# Single and paired changes in a nanobody designed against an archaeal FMN-binding protein

The target was a pyridoxamine 5'-phosphate oxidase-related FMN-binding protein from Archaeoglobaceae.

Target sequence, possibly a single domain: MPKLSEILKFFENNCKKDFLVWIASYGKELHLAPVCFVLSREDKLVIAYNFVKKTVENIKKNPKVAVGVAKKVEGGFDGYLVKGRAEIHEKGEFFEEIKEFVEKESGGRRSPKAAIVVYPEKVYSLKPGEGKKRLI

Starting nanobody, numbered sequentially along the chain: EVQLVESGGGLVQPGGSLRLSCAASGRTDDIFIMGWFRQAPGQEREFVALISLDEDDTDYSDSAKGRFTISRDNAKNTVYLQMNSLKPEDTGVYFCAAGYGDRIDGDYWGQGTQVTVSS

Predicted complex (target, then binder):
Amino acid sequence: MPKLSEILKFFENNCKKDFLVWIASYGKELHLAPVCFVLSREDKLVIAYNFVKKTVENIKKNPKVAVGVAKKVEGGFDGYLVKGRAEIHEKGEFFEEIKEFVEKESGGRRSPKAAIVVYPEKVYSLKPGEGKKRLI
Amino acid sequence: EVQLVESGGGLVQPGGSLRLSCAASGRTDDIFIMGWFRQAPGQEREFVALISLDEDDTDYSDSAKGRFTISRDNAKNTVYLQMNSLKPEDTGVYFCAAGYGDRIDGDYWGQGTQVTVSS
């Protein structure tokens, strides 16, 4: 069975073409947003907050999130669903790491407003032939 | 297969105002973010203002803050840039950009509209 750290690497993304990572949040209503600056660190996802104000407002009221990724493969899609809790970090090590990443990828023109740090609690595989198997 | 059409550029005196428009057409239902970049001769394109459509979130470059306002009309798939207190250094070609994700550089670009601030 893959380790959590290996699963979370599947979500890593520098906003080049291929796929988006989707984050669901719930405040007054269910909300789904695409994000594409994503790192994995210390068994957590670290997501840039650039333009996802409603998502961040929801997380501040209710930290429960679901984060999904799917990539096209031969015979269907490969992917994972992470359910857990998120924190908004406006400073600290995770913020500095995602900030450096975004600045590098934007040629220094942009900085994120914060990091969305996701602490996984349940992880499901979406690989063909496995169904929606829970891995953690 | 998204087309972006800018309008509203022109010649204006320092201290004047212009309002740029960018209409998106084609396959627009995937667009997450729209906004404006500009390019002076011999320079790289630089960020001016961006707005996320479903998140209604905005950001501005340091040079735009306090003078420029980005806004949107969802029914028309159009974004606007209200530019006030224009300065000669605002001169350049203003490009509309659109993107699918939470990214800074757009996946689609318009052809640009010239803004010239001169006496």
């Amino acid at each position: 069975m893959p380790k959590l750290s290996e699963i979370l690497k599947f979500f890593e993304n520098n906003c080049k073409k291929d796929f988006l990572v989707w984050i669901a949040s719930y405040g007054k209503e269910l909300h789904l947003a695409p994000v594409c600056f994503v790192l994995s660190r210390e068994d957590k996802l670290v997501i840039a907050y650039n333009f996802v104000k409603k998502t961040v407002e929801n997380i501040k009221k209710n930290p429960k999130v679901a984060v999904g990724v799917a990539k096209k493969v031969e015979g269907g899609f490969d992917g994972y669903l992470v359910k857990g809790r998120a924190e908004i970090h406006e400073k600290g090590e995770f913020f500095e790491e995602i900030k450096e990443f975004v600045e590098k990828e934007s040629g220094g023109r942009r900085s994120p407003k914060a990091a969305i740090v996701v602490y996984p609690e349940k992880v499901y595989s979406l690989k063909p032939g496995e169904g929606k198997k829970r891995l953690i | 297969e998204v087309q972006l059409v800018e309008s509203g550029g022109g010649l204006v005196q320092p201290g004047g105002s212009l309002r740029l428009s960018c209409a998106a057409s084609g396959r627009t239902d995937d667009i997450f973010i729209m906004g404006w970049f500009r390019q002076a001769p011999g320079q790289e394109r630089e960020f001016v203002a961006l707005i996320s459509l479903d998140e209604d979130d905005t950001d501005y470059s340091d040079s735009a803050k306090g003078r420029f306002t980005i806004s949107r009309d969802n029914a028309k798939n159009t974004v606007y840039l209200q530019m006030n207190s224009l300065k000669p250094e605002d001169t350049g070609v203003y490009f509309c950009a659109a993107g699918y994700g939470d990214r800074i550089d757009g996946d689609y670009w318009g052809q640009g509209t010239q803004v010239t601030v001169s006496s």

All structures and effects on binding were computed, not measured, each outcome reflecting how a predicted interface scored.

## 1. Positions 55 and 100

The first candidate changed E to V at position 55 (CDR2) and Y to D at position 100 (CDR3). E55 had hydrogen-bonded to target H31, T55 and the K53–T55 backbone, while Y100 had grazed target L20 and P34. The pair was predicted to weaken binding greatly, and no reliable complex emerged. Valine's side chain cannot form those hydrogen bonds, but either change could have been responsible.

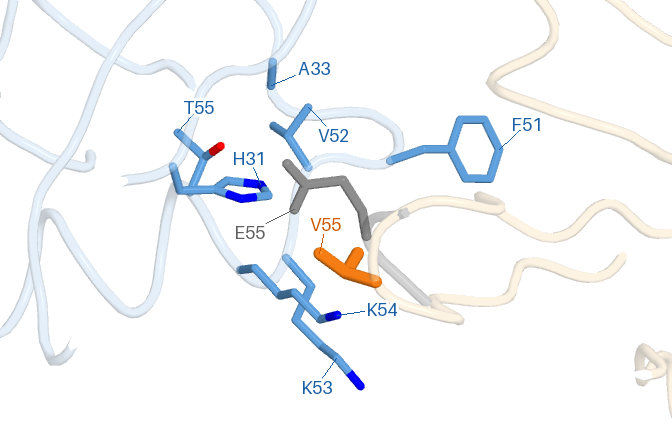
E to V at position 55 near target H31 and K53–T55, with the old side chain gray, the new one orange and target residues blue. Only one of the repeated predictions is pictured each time, with dashes for its possible hydrogen bonds; the text goes by what most predictions agree on, which may be fewer bonds.

## 2. Positions 32 and 59

F to L at position 32 (CDR1) accompanied D to A at position 59 (CDR2). F32 had rested against target P34 and F51; D59 had touched target F51 and formed a salt bridge with R110. The candidate scored far below the incumbent, still the starting design, and its placement was uncertain. Losing the aromatic ring, the charge or both may explain this.

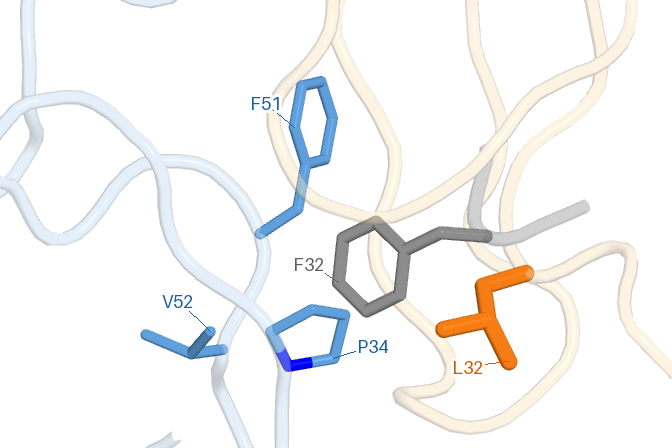
F to L at position 32, with target P34, F51 and V52.

## 3. Position 32

Changing F to W at position 32 enlarged the ring lying against target P34 and F51. The modelled interface deteriorated. Tryptophan met target A33 and P34 but left F51, and hydrogen bonds from binder S52 to target F51 and binder E55 to target T55 disappeared. The larger ring may have disturbed the seating of neighbouring CDR2.

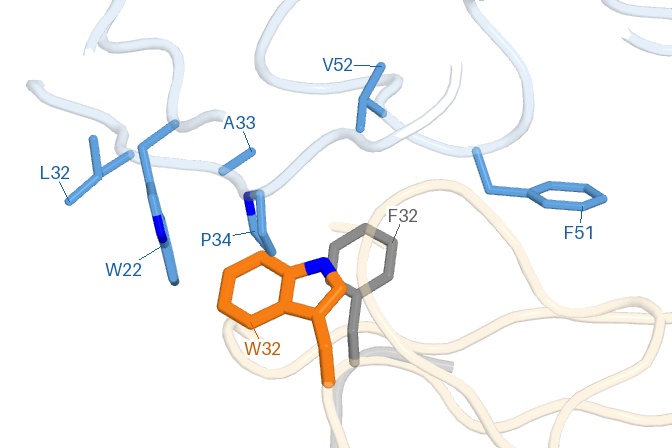
F to W at position 32, with target A33, P34 and F51.

## 4. Positions 101 and 102

In CDR3, G to E at position 101 was combined with D to L at position 102. G101 had brushed target L20, and D102 had hydrogen-bonded to the backbone of target N50 and F51. The result was a poorer predicted binder, without a dependable pose. Leucine's side chain cannot accept hydrogen bonds, and glutamate may have crowded the loop.

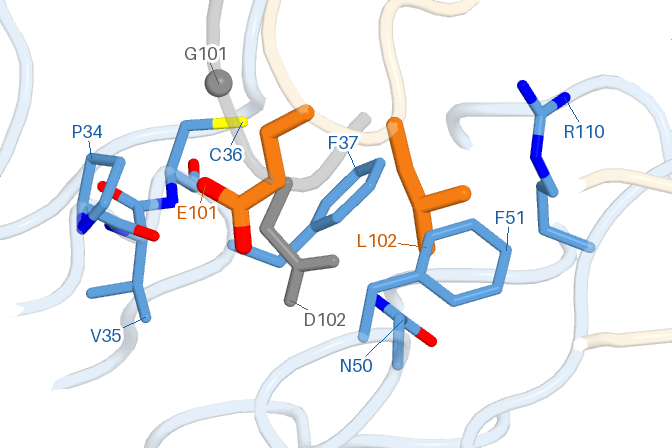
G to E at position 101 and D to L at position 102, with target P34–F37, N50 and F51.

## 5. Positions 52 and 55

This candidate changed S to L at position 52 and E to D at position 55, both in CDR2. S52 had hydrogen-bonded to the backbone of target F51, and E55 to target H31 and the K53–T55 stretch. The modelled interface improved, making this the incumbent.

L52 lay against target F51, while the shorter D55 scarcely reached target K54. Elsewhere, binder F32 gained target V52, and binder F47 lost R110. A shift in overall fit may have outweighed the lost hydrogen bonds, though neither change was isolated.

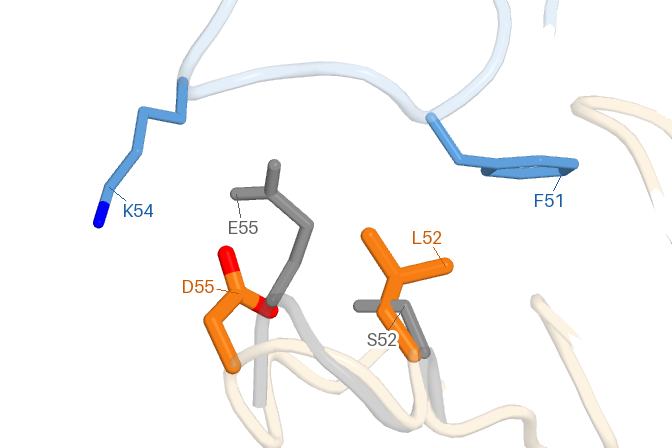
S to L at position 52 and E to D at position 55, with target F51 and K54.

## 6. Positions 57 and 102

D to L at position 57 (CDR2) came with D to T at position 102. In the incumbent, D57 only skimmed target K53, whereas D102 nestled against target N50–V52 and hydrogen-bonded to P34, N50 and F51. A large predicted loss followed, with no trustworthy pose. Threonine probably could not reproduce the carboxylate's hold on the target backbone, although position 57 may have contributed.

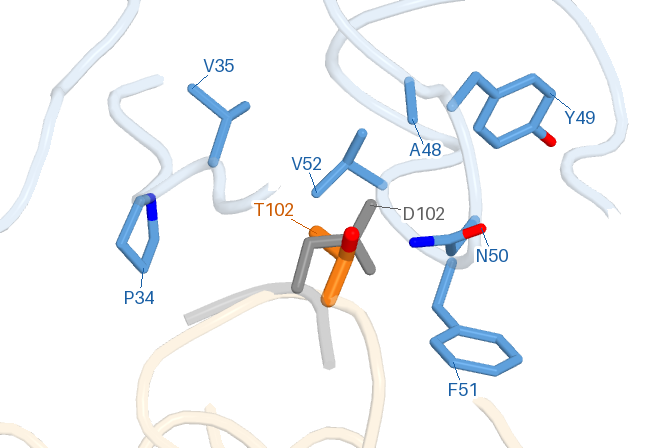
D to T at position 102, with target P34 and N50–V52.

## 7. Position 100

The change of Y to P at position 100 replaced a ring resting on target L20. It was predicted to weaken binding sharply, and the complex could not be modelled confidently. Proline removes the aromatic surface and restricts the backbone, either of which could have unsettled CDR3.

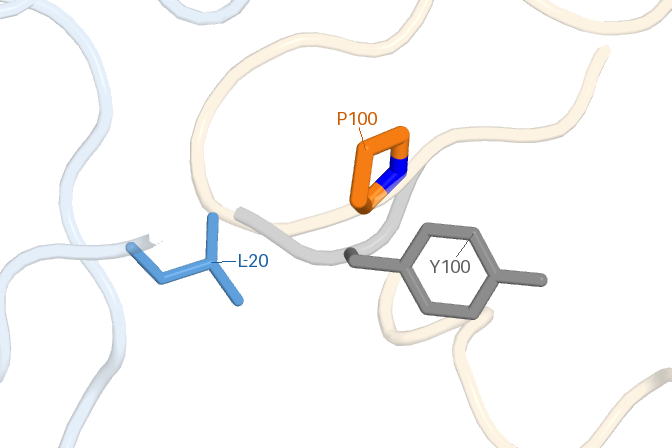
Y to P at position 100, with target L20.

## 8. Position 106

G to A at position 106 added a methyl group to a CDR3 residue in marginal contact with target K16. This candidate scored far below the incumbent. Alanine made no consistent target contact, and binder R103 lost its salt bridge to target E105. The contacts hardly explain so large an effect; the loop may need a conformation that favours glycine.

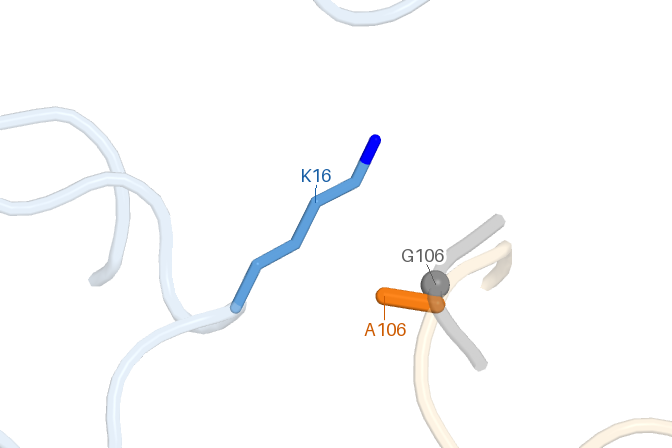
G to A at position 106, with target K16.

## 9. Positions 103 and 105

R to Q at position 103 was paired with D to V at position 105, both in CDR3. R103 had touched target C36 and F37, hydrogen-bonded to the N14 and E105 backbones and formed the E105 salt bridge. Binder D105 had grazed target S106 and R110. The modelled interface deteriorated severely, leaving the pose uncertain. Removing both charges may have cost the loop its polar anchoring.

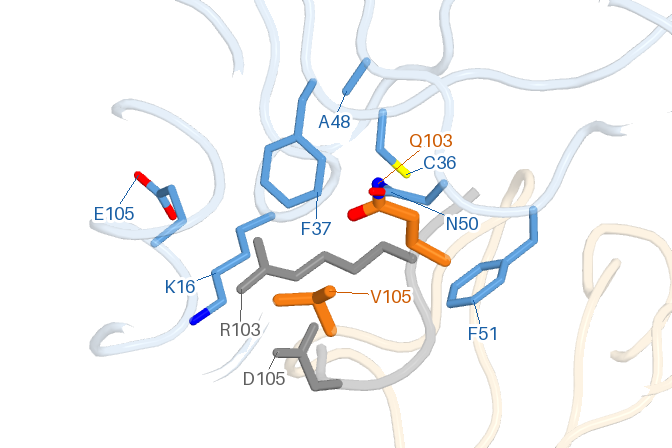
R to Q at position 103 and D to V at position 105, with target K16, C36, F37 and E105.

## 10. Positions 100 and 102

Y to H at position 100 and D to S at position 102 altered, respectively, the ring on target L20 and the carboxylate at the target's N50–F51 backbone. The candidate was a much poorer predicted binder and could not be placed reliably. Serine may be too short to stand in for aspartate, but histidine could also have been responsible.

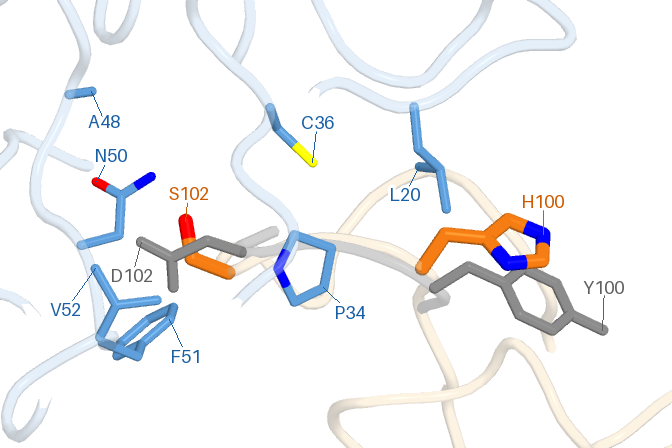
Y to H at position 100 and D to S at position 102, with target L20, N50 and F51.

## 11. Position 55

D to Q at position 55 replaced an acid that lightly touched target K54. Predicted binding was essentially unchanged, and the incumbent stayed. Glutamine made fuller contact with K54, and the tie suggested that negative charge was dispensable here.

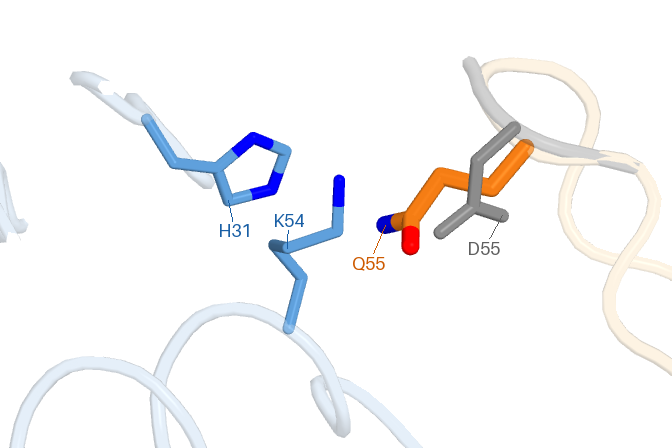
D to Q at position 55, with target H31 and K54.

## 12. Positions 101 and 104

G to E at position 101 was joined by I to V at position 104, also in CDR3. G101 had brushed target C15, L20, P34 and C36, while I104 had leaned on target F51. The predicted loss was large, and no convincing complex resulted. Both candidates carrying E101 lost ground, suggesting little room there, although neither tested it alone.

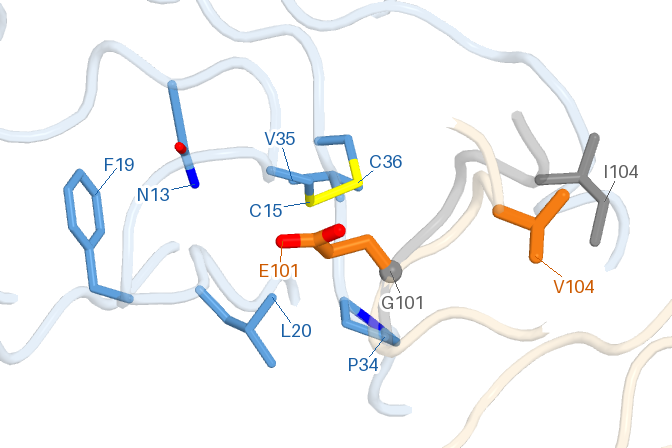
G to E at position 101 and I to V at position 104, with target C15, L20, P34 and C36.

## 13. Position 104

I to P at position 104 exchanged the branched side chain on target F51 for a ring. This was predicted to strengthen binding, and the candidate became the incumbent.

Proline settled against target F37, N50, V102 and R110, with its backbone hydrogen-bonded to R110. Binder framework residue F47 gained target F51 and R110, although binder I33 left F51. Proline may have held CDR3 in a shape suited to this partly hydrophobic patch.

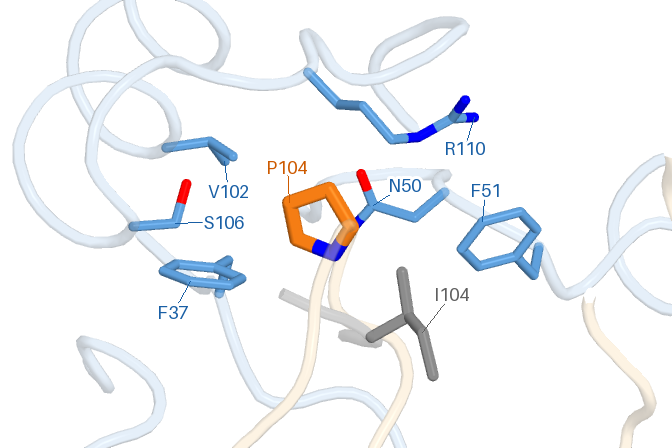
I to P at position 104, with target F37, N50, F51, V102 and R110.

## 14. Positions 32 and 105

F to L at position 32 was combined with D to E at position 105. F32 had contacted target P34 and V52, and binder D105 now formed a salt bridge with target R109. The candidate scored far below the incumbent, and its pose was unreliable. Leucine may have covered the patch less well, or the longer acid may have misaligned the salt bridge.

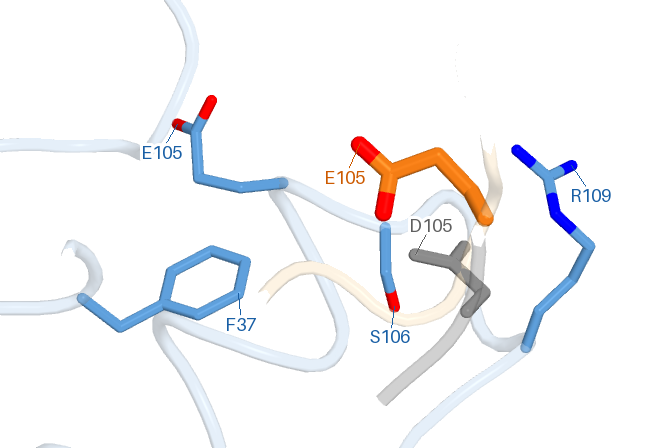
D to E at binder position 105, with target F37, E105, S106 and R109.

## 15. Positions 30 and 52

D to E at position 30 (CDR1) accompanied L to S at position 52, restoring the original serine. D30 had made no lasting target contact, and L52 had lain against target F51. A predicted gain made this the incumbent.

E30 also lacked stable contact, and S52 only grazed target F51. Binder F32 and I33 regained F51, and binder L50 reached target R110, while binder D55 and D57 lost salt bridges to target K54 and K53. The smaller serine may have let CDR1 close on F51, but the changes were not separated.

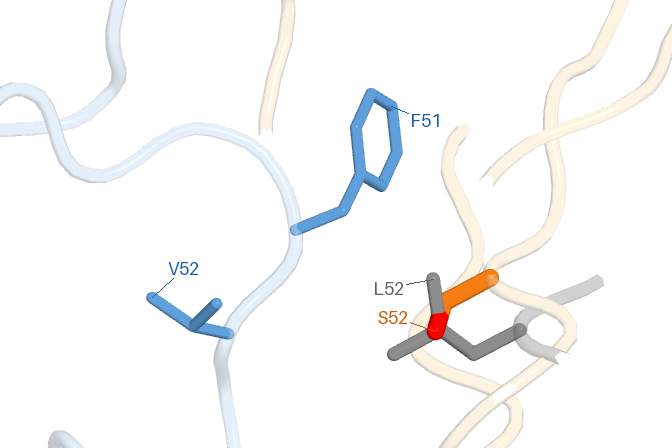
L to S at position 52, with target F51 and V52.

## The resulting design and what the predictions favoured

Candidate 15 was the best design and scored far above the start. Its net changes were D to E at position 30, E to D at position 55 and I to P at position 104.

Final sequence: EVQLVESGGGLVQPGGSLRLSCAASGRTDEIFIMGWFRQAPGQEREFVALISLDDDDTDYSDSAKGRFTISRDNAKNTVYLQMNSLKPEDTGVYFCAAGYGDRPDGDYWGQGTQVTVSS

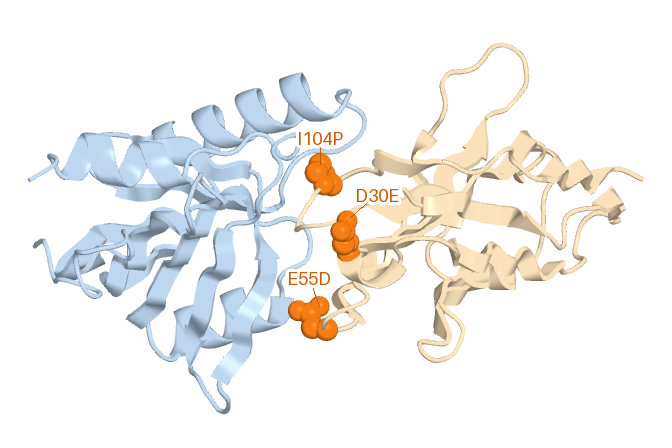
The whole final complex, with the target pale blue, the binder pale orange and side chains differing from the start as orange spheres.

The predictions favoured hydrophobic cover for target F51, supplied by binder F32, I33 and L50. Acids met the surrounding basic residues, with binder D57, D59 and D105 pairing with target K113, R110 and R109, respectively. In CDR3, the preferred pattern was tyrosine at 100, aspartate at 102 against the target's N50–F51 backbone, arginine at 103 and proline at 104, the only gain traced to a single change. Binder position 55 accepted either aspartate or glutamine.

The predictions argued directly against tryptophan at binder position 32, proline at 100 and alanine at 106. On the weaker evidence of paired changes, they also favoured keeping glycine at 101 and avoiding leucine at 32 or neutral replacements for D102.